The target is an (S)-ureidoglycine aminohydrolase cupin domain-containing protein from Hyphomicrobiales.

Target sequence: MADIATPAVHSLRLQSSLKIGDGTPTGADNLYTDPAGELSVGYWVSDVTSMPVNYTEDEVCVILEGRVRLTAADGASETYGPGDHFFIPSGFSGTWETLEPIRKLYVIREKLTV

Starting nanobody, numbered sequentially along the chain: QVQLVESGGGLVQAGGSLRLSCAASGYTFNINAMGWFRQAPGKEREGVAAMAIGTGYTLYADSVKGRFTISRDKGKNTVYLQMDSLKPEDTATYYCAARRFGEGFGGFRQWGQGTQVTVSS

Computed backbone of the complex, before any changes:
Amino acid sequence: MADIATPAVHSLRLQSSLKIGDGTPTGADNLYTDPAGELSVGYWVSDVTSMPVNYTEDEVCVILEGRVRLTAADGASETYGPGDHFFIPSGFSGTWETLEPIRKLYVIREKLTV
Amino acid sequence: QVQLVESGGGLVQAGGSLRLSCAASGYTFNINAMGWFRQAPGKEREGVAAMAIGTGYTLYADSVKGRFTISRDKGKNTVYLQMDSLKPEDTATYYCAARRFGEGFGGFRQWGQGTQVTVSS
Repeated sequence: MADIATPAVHSLRLQSSLKIGDGTPTGADNLYTDPAGELSVGYWVSDVTSMPVNYTEDEVCVILEGRVRLTAADGASETYGPGDHFFIPSGFSGTWETLEPIRKLYVIREKLTV
Repeated sequence: QVQLVESGGGLVQAGGSLRLSCAASGYTFNINAMGWFRQAPGKEREGVAAMAIGTGYTLYADSVKGRFTISRDKGKNTVYLQMDSLKPEDTATYYCAARRFGEGFGGFRQWGQGTQVTVSS
């Protein structure tokens, strides 16, 4: 039996010091991007705002704090708050309305193509 | 915001070479790829070459493989397109573009003004 200490798995944990209200209205702490620039994982914060979105990437969002309403181009909408997780597929167009200052974990995939 | 400035275009004879440069400045922290696109009169814009920033992974359109090389300065947000064995069909306006990550801003959405490349026979 090996006597070496098992490496602590805390190095696998996603963590960020990025906080709502750190003096900027929007910010990101991108923790990982793969060598081909296809997969990105990180944290994002924003104050209350509204912005149009046109996704060419796939995005998994986990809302940690705050609240957002997504409205699709056909007018359908849903609101997400803390603990909610959802997927935005490539091709989604609409509006991202940050209703309360927000912090999210994101996983984004976009294959690099020419 | 992000500003992309191309340079290096011009007139060259078939079989010749040109090197294009693109400098990115301003708010560049979330650029994860840069690329070159081109558009000839009356045609749709097409991708030519792209590079993942940080790792140097590259992609090329089939029509330019083996003739064009995308590269970058280490530690700078400057990319180059070395164009060798140029053909008249390479005549186009060449655009530098940047892809950002996060926030629904995917895809190449930051563009330079373009630089003209004309290849005469």

All structures and binding effects here are predicted by computation, not measured.

## Candidate 1: Gly54 to Ala

Binder Gly54, in CDR2, has no consistent contact with the target. Alanine is predicted to improve binding and enters the baseline. Its methyl group meets target Thr33, which may help, as may a stiffer loop.

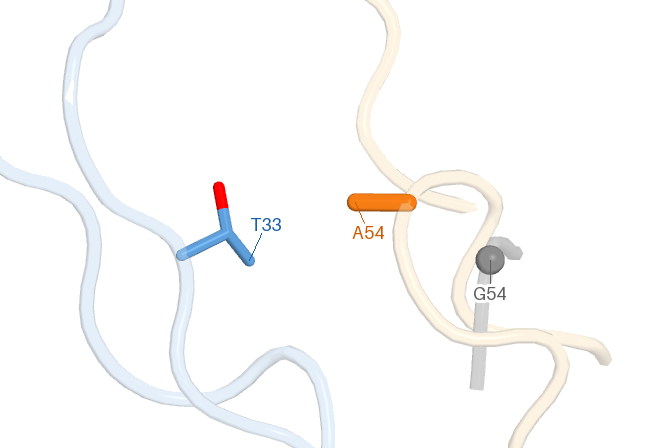
Gly54 to Ala near target Thr33, with the old side chain in gray, the new one in orange and the target in blue. Here and below, any dashes link polar atoms that lie close in one sampled model; the text counts only contacts that most of the models share.

## Candidate 2: Asn32 to Phe

Binder Asn32, in CDR1, grazes target Ser40. With phenylalanine, the nanobody is much less likely to bind, by the model, and the baseline stays. No reliable binding pose emerges, perhaps because the ring is too bulky for this spot.

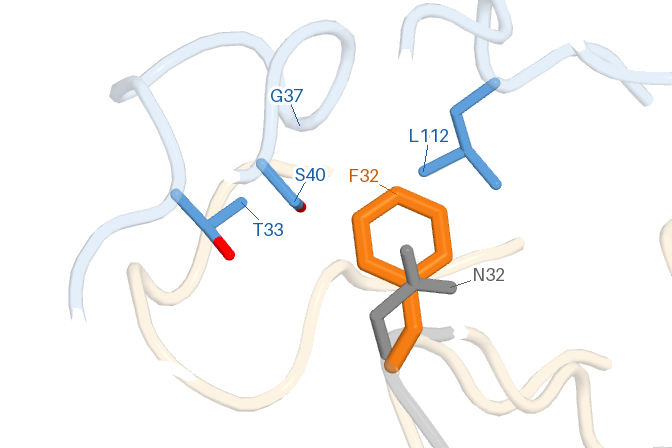
Asn32 to Phe, with target Thr33, Gly37, Ser40 and Leu112.

## Candidate 3: Tyr57 to Leu

In CDR2, binder Tyr57 rests against target Ala36. Leucine is predicted to destabilize the complex severely and is dropped. The model cannot place the nanobody with confidence; a flat ring may cover this target loop better than a branched chain.

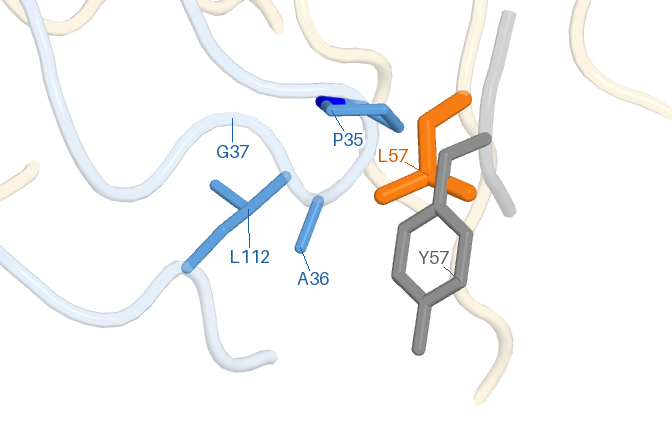
Tyr57 to Leu, with target Pro35, Ala36, Gly37 and Leu112.

## Candidate 4: Phe29 to His

Binder Phe29, in CDR1, lies along target Thr26, Gly27 and Ala28. Histidine leaves predicted binding about the same, so the baseline keeps phenylalanine. His29 hydrogen-bonds to the backbone of target Ala28, and binder Phe105 gains contact with target Met51. These gains may offset the lost packing.

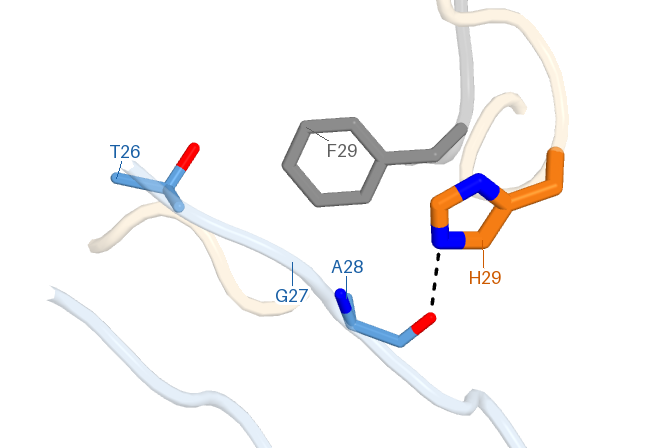
Phe29 to His, with target Thr26, Gly27 and Ala28.

## Candidate 5: Glu103 to Ala

Binder Glu103, in CDR3, sits against target Trp44. Alanine is predicted to stabilize the complex and joins the baseline.

Ala103 only brushes a patch that includes target Met51, Glu57 and Glu59. However, binder Phe29 and Phe105 now reach target Trp44, and binder Gly104 forms a backbone hydrogen bond to target Tyr55. Removing a negative charge near target glutamates probably lets the loop settle.

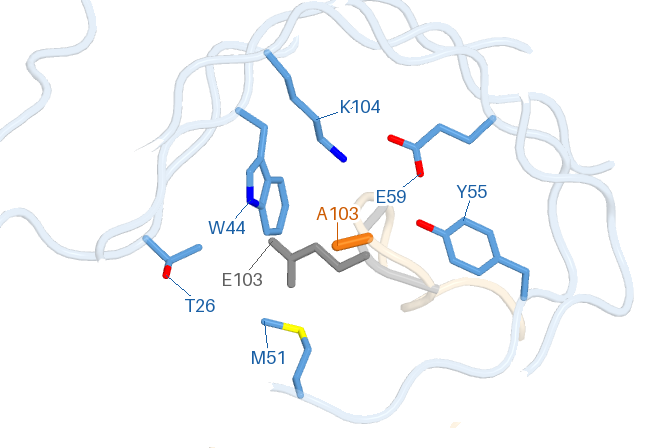
Glu103 to Ala, with target Trp44, Met51, Tyr55, Glu59 and Lys104.

## Candidate 6: Leu59 to Phe

Binder Leu59, in CDR2, contacts Leu112 and Thr113 in the target's tail. The change is predicted to impair binding sharply and is not kept.

Phenylalanine retains both contacts and adds target Val114, while binder Phe37 and Tyr57 also gain contacts with the tail. Yet binder Phe29 and Phe105 lose target Trp44, and binder Phe101 loses target Ile108. The larger ring may shift the nanobody at the expense of these other sites.

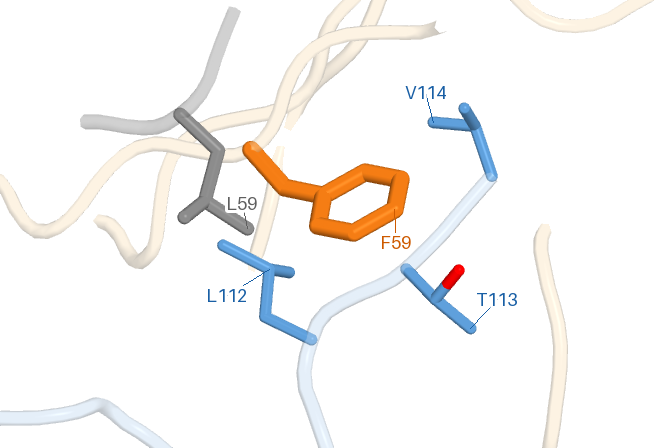
Leu59 to Phe, with target Leu112, Thr113 and Val114.

## Candidate 7: Ala103 to Glu and Gly107 to Arg

In CDR3, binder Ala103 lightly touches the patch around target Met51, and binder Gly107 hydrogen-bonds through its backbone to target Thr56 and Glu110. By the model, this candidate is far less likely to bind, and neither change is retained.

No dependable pose is found. Candidate 1 has one and differs only in having Gly107, which points to arginine, probably through crowding.

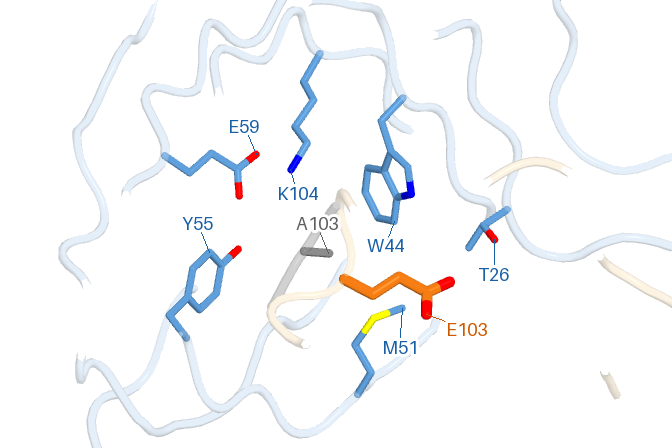
Ala103 to Glu, with target Trp44, Met51, Tyr55, Glu59 and Lys104.

## Candidate 8: Phe101 to Leu and Ala103 to Pro

Binder Phe101, in CDR3, contacts target Ala28, Asn30, Tyr106 and Ile108, while binder Ala103 still only skims the target. Together the changes are predicted to improve binding, and both enter the baseline.

Leu101 fits against target Asn30, Ser40 and Ile108, and Pro103 nestles against target Trp44, Met51, Trp96 and Lys104. Proline can stack against aromatic rings and stiffen a loop, but neither change can be credited alone.

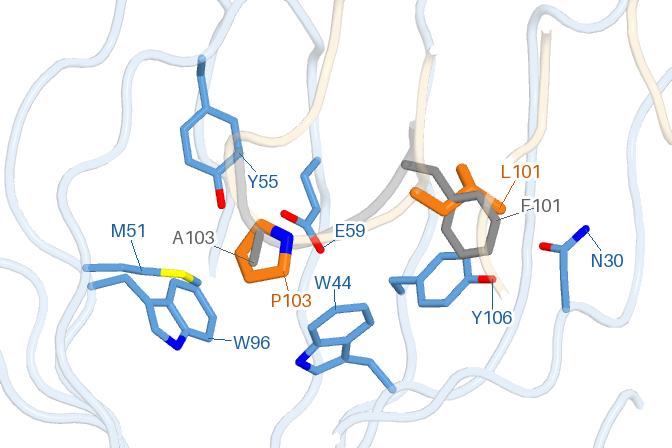
Phe101 to Leu and Ala103 to Pro, with target Asn30, Trp44, Met51, Trp96 and Tyr106.

## Candidate 9: Leu101 to Lys

Binder Leu101 sits against target Asn30, Ser40 and Ile108. Lysine is predicted to destabilize the complex greatly, so leucine stays.

Lys101 keeps target Ser40 and Ile108 but loses Asn30. Binder Ala54, Pro103 and Phe105 lose target Thr33, Met51 and Trp44, respectively. A charge may be costly in this partly hydrophobic site.

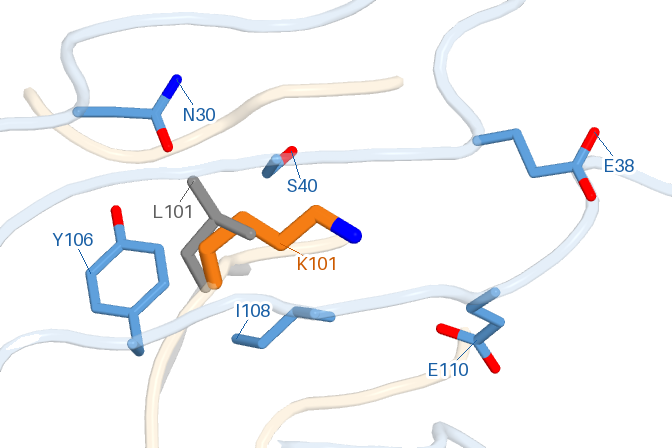
Leu101 to Lys, with target Asn30, Glu38, Ser40, Ile108 and Glu110.

## Candidate 10: Leu101 to Ile

This change replaces the same binder leucine, beside target Asn30, Ser40 and Ile108, with its isomer. The candidate is less likely to bind, by the model, and is set aside.

Ile101 contacts target Tyr106 instead, and binder Ala54 and Phe105 lose target Thr33 and Trp44. Branching next to the backbone seems to fit poorly, even at equal size.

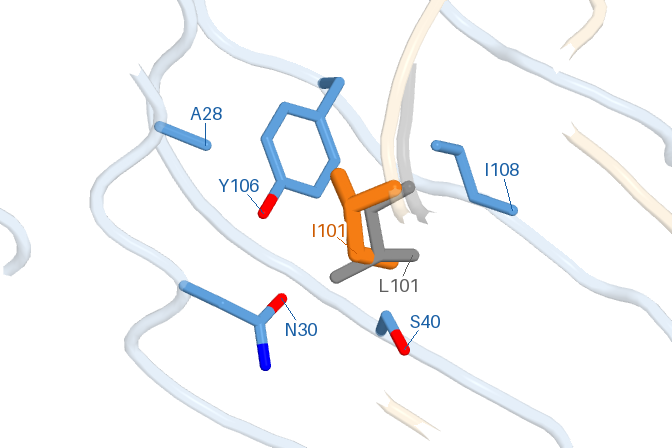
Leu101 to Ile, with target Ala28, Asn30, Ser40, Tyr106 and Ile108.

## Candidate 11: Tyr27 to Thr and Leu101 to Thr

Binder Tyr27, in CDR1, grazes target Pro25, and binder Leu101 meets target Asn30, Ser40 and Ile108. The pair is predicted to impair binding heavily, leaving the baseline unchanged.

Thr27 has no lasting contact. Thr101, branched like isoleucine, also switches to target Tyr106, and binder Phe105 loses target Trp44 and Met51. Poor fit at position 101 is plausible, but either change could contribute.

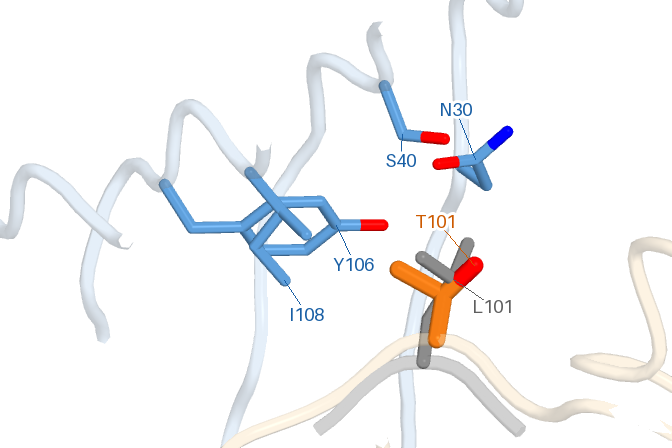
Leu101 to Thr, with target Asn30, Ser40, Tyr106 and Ile108.

## Candidate 12: Gly107 to Gln

The backbone of binder Gly107 hydrogen-bonds to target Thr56 and Glu110. Glutamine is predicted to destabilize the complex markedly and is discarded.

Those bonds survive, and the new side chain leans on target Thr56. But binder Arg99 loses its salt bridge to target Glu110, and binder Pro103 loses target Met51. As with arginine, a long side chain here probably disturbs the loop's fit.

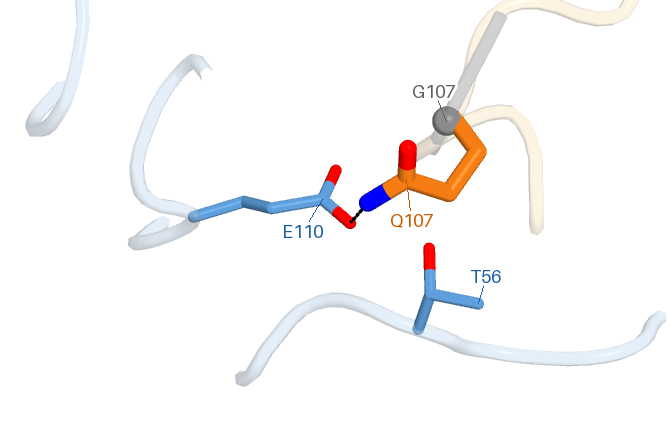
Gly107 to Gln, with target Thr56 and Glu110.

## Candidate 13: Leu101 to Tyr

An aromatic residue replaces binder Leu101 and its contacts with target Asn30, Ser40 and Ile108. By the model, the nanobody is much less likely to bind, and the baseline holds.

Tyr101 hydrogen-bonds to target Asn30 and trades Ile108 for Tyr106. Binder Pro103 loses target Met51, and binder Phe105 loses target Trp44 and its backbone bond to Glu57. Earlier baselines accommodate phenylalanine, so the hydroxyl, or a ring combined with Pro103, may displace the loop.

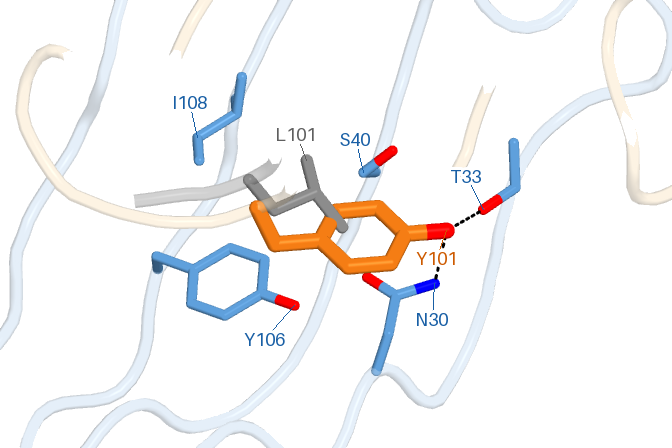
Leu101 to Tyr, with target Asn30, Thr33, Ser40, Tyr106 and Ile108.

## Candidate 14: Gly102 to Arg

Binder Gly102, in CDR3, lies in light contact with target Trp44, Glu57 and Ile108. Arginine is predicted to impair binding severely and is not carried forward.

It only grazes target Glu57, with no salt bridge. Binder Pro103 and Gly104 gain contacts, while binder Phe29 loses target Gly27 and Ala28. The loop may have to rearrange to hold the side chain.

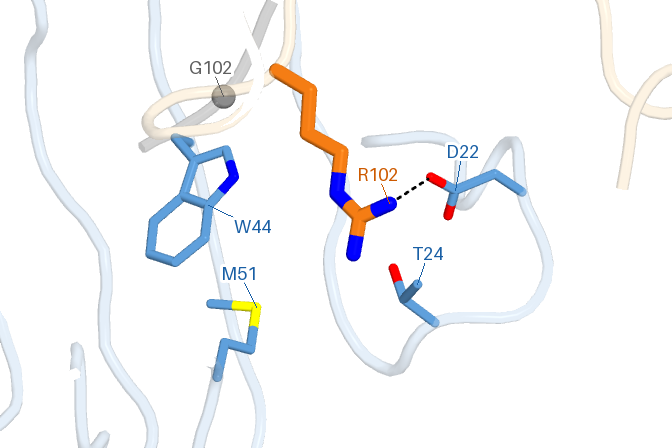
Gly102 to Arg, with target Asp22, Thr24, Trp44 and Met51.

## Candidate 15: Ala52 to Val

Binder Ala52, in CDR2, only just reaches target Gly37 and Leu112. Valine is predicted to stabilize the complex and becomes part of the baseline.

Val52 presses against target Ala36 and Gly37, probably filling a small gap. Binder Ala54 loses target Thr33, so that contact appears dispensable.

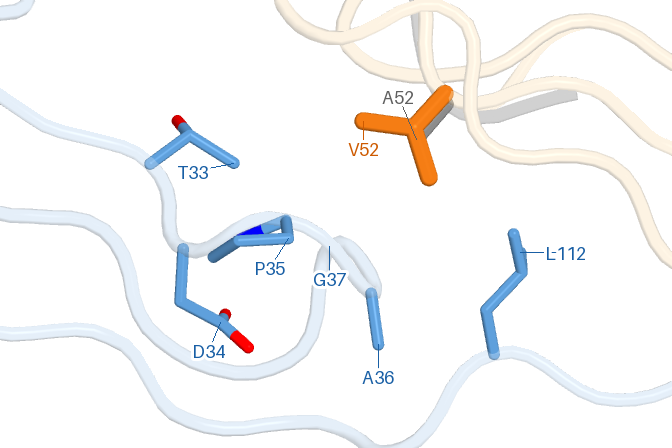
Ala52 to Val, with target Asp34, Pro35, Ala36, Gly37 and Leu112.

## Candidate 16: Thr55 to Met

Binder Thr55, in CDR2, touches target Pro35 and hydrogen-bonds to its backbone. The change is predicted to impair binding, so threonine remains.

Methionine still touches target Pro35 but lacks the hydroxyl for that bond, which likely explains the result. Binder Phe29 also loses target Thr26, and a new hydrogen bond from binder Asn32 to target Ser40 apparently does not compensate.

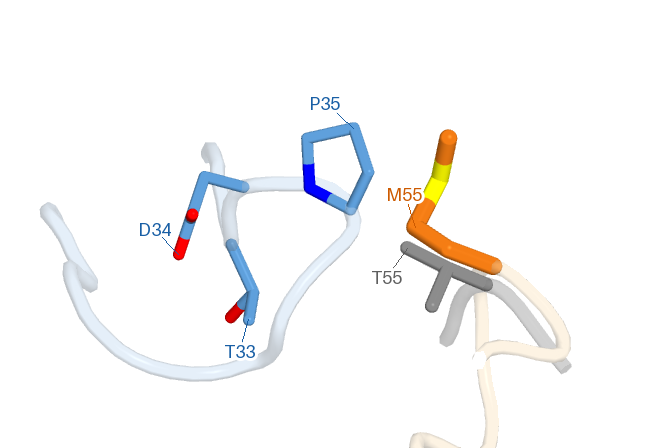
Thr55 to Met, with target Thr33, Asp34 and Pro35.

## The resulting design

Candidate 15 is the best overall, carrying Ala52 to Val, Gly54 to Ala, Phe101 to Leu and Glu103 to Pro. Its interface is modelled with confidence, and it is far more likely to bind than the starting nanobody, by the model.

Final sequence: QVQLVESGGGLVQAGGSLRLSCAASGYTFNINAMGWFRQAPGKEREGVAAMVIATGYTLYADSVKGRFTISRDKGKNTVYLQMDSLKPEDTATYYCAARRLGPGFGGFRQWGQGTQVTVSS

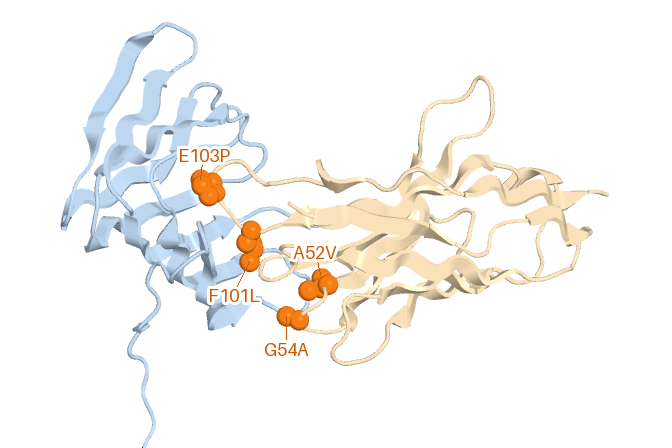
The final complex, with the target in pale blue, the binder in pale orange and side chains that differ from the start as orange spheres.

## What the predictions favor

In CDR3, the predictions favor leucine at binder position 101, against target Asn30, Ser40 and Ile108, together with compact, uncharged proline at 103, against target Trp44, Met51 and Trp96. Binder Phe105 shares the Trp44 and Met51 surface. Binder residues 104 to 107 make backbone hydrogen bonds along target Tyr55 to Glu57, and binder Arg99 pairs with target Glu110. Glycine is preferred over the long side chains tried at binder positions 102 and 107.

In CDR2, the target's Pro35 to Gly37 loop favors binder Val52, the hydroxyl of Thr55 and the ring of Tyr57, with alanine preferred to glycine at 54. The target's tail favors leucine over phenylalanine at binder position 59. In CDR1, position 29 accepts phenylalanine or histidine.

The predictions disfavor a bulky ring at binder position 32, glutamate at 103, and lysine, isoleucine or tyrosine at 101. They also disfavor changes that gain a local contact while disturbing CDR3's fit against target Trp44 and Met51.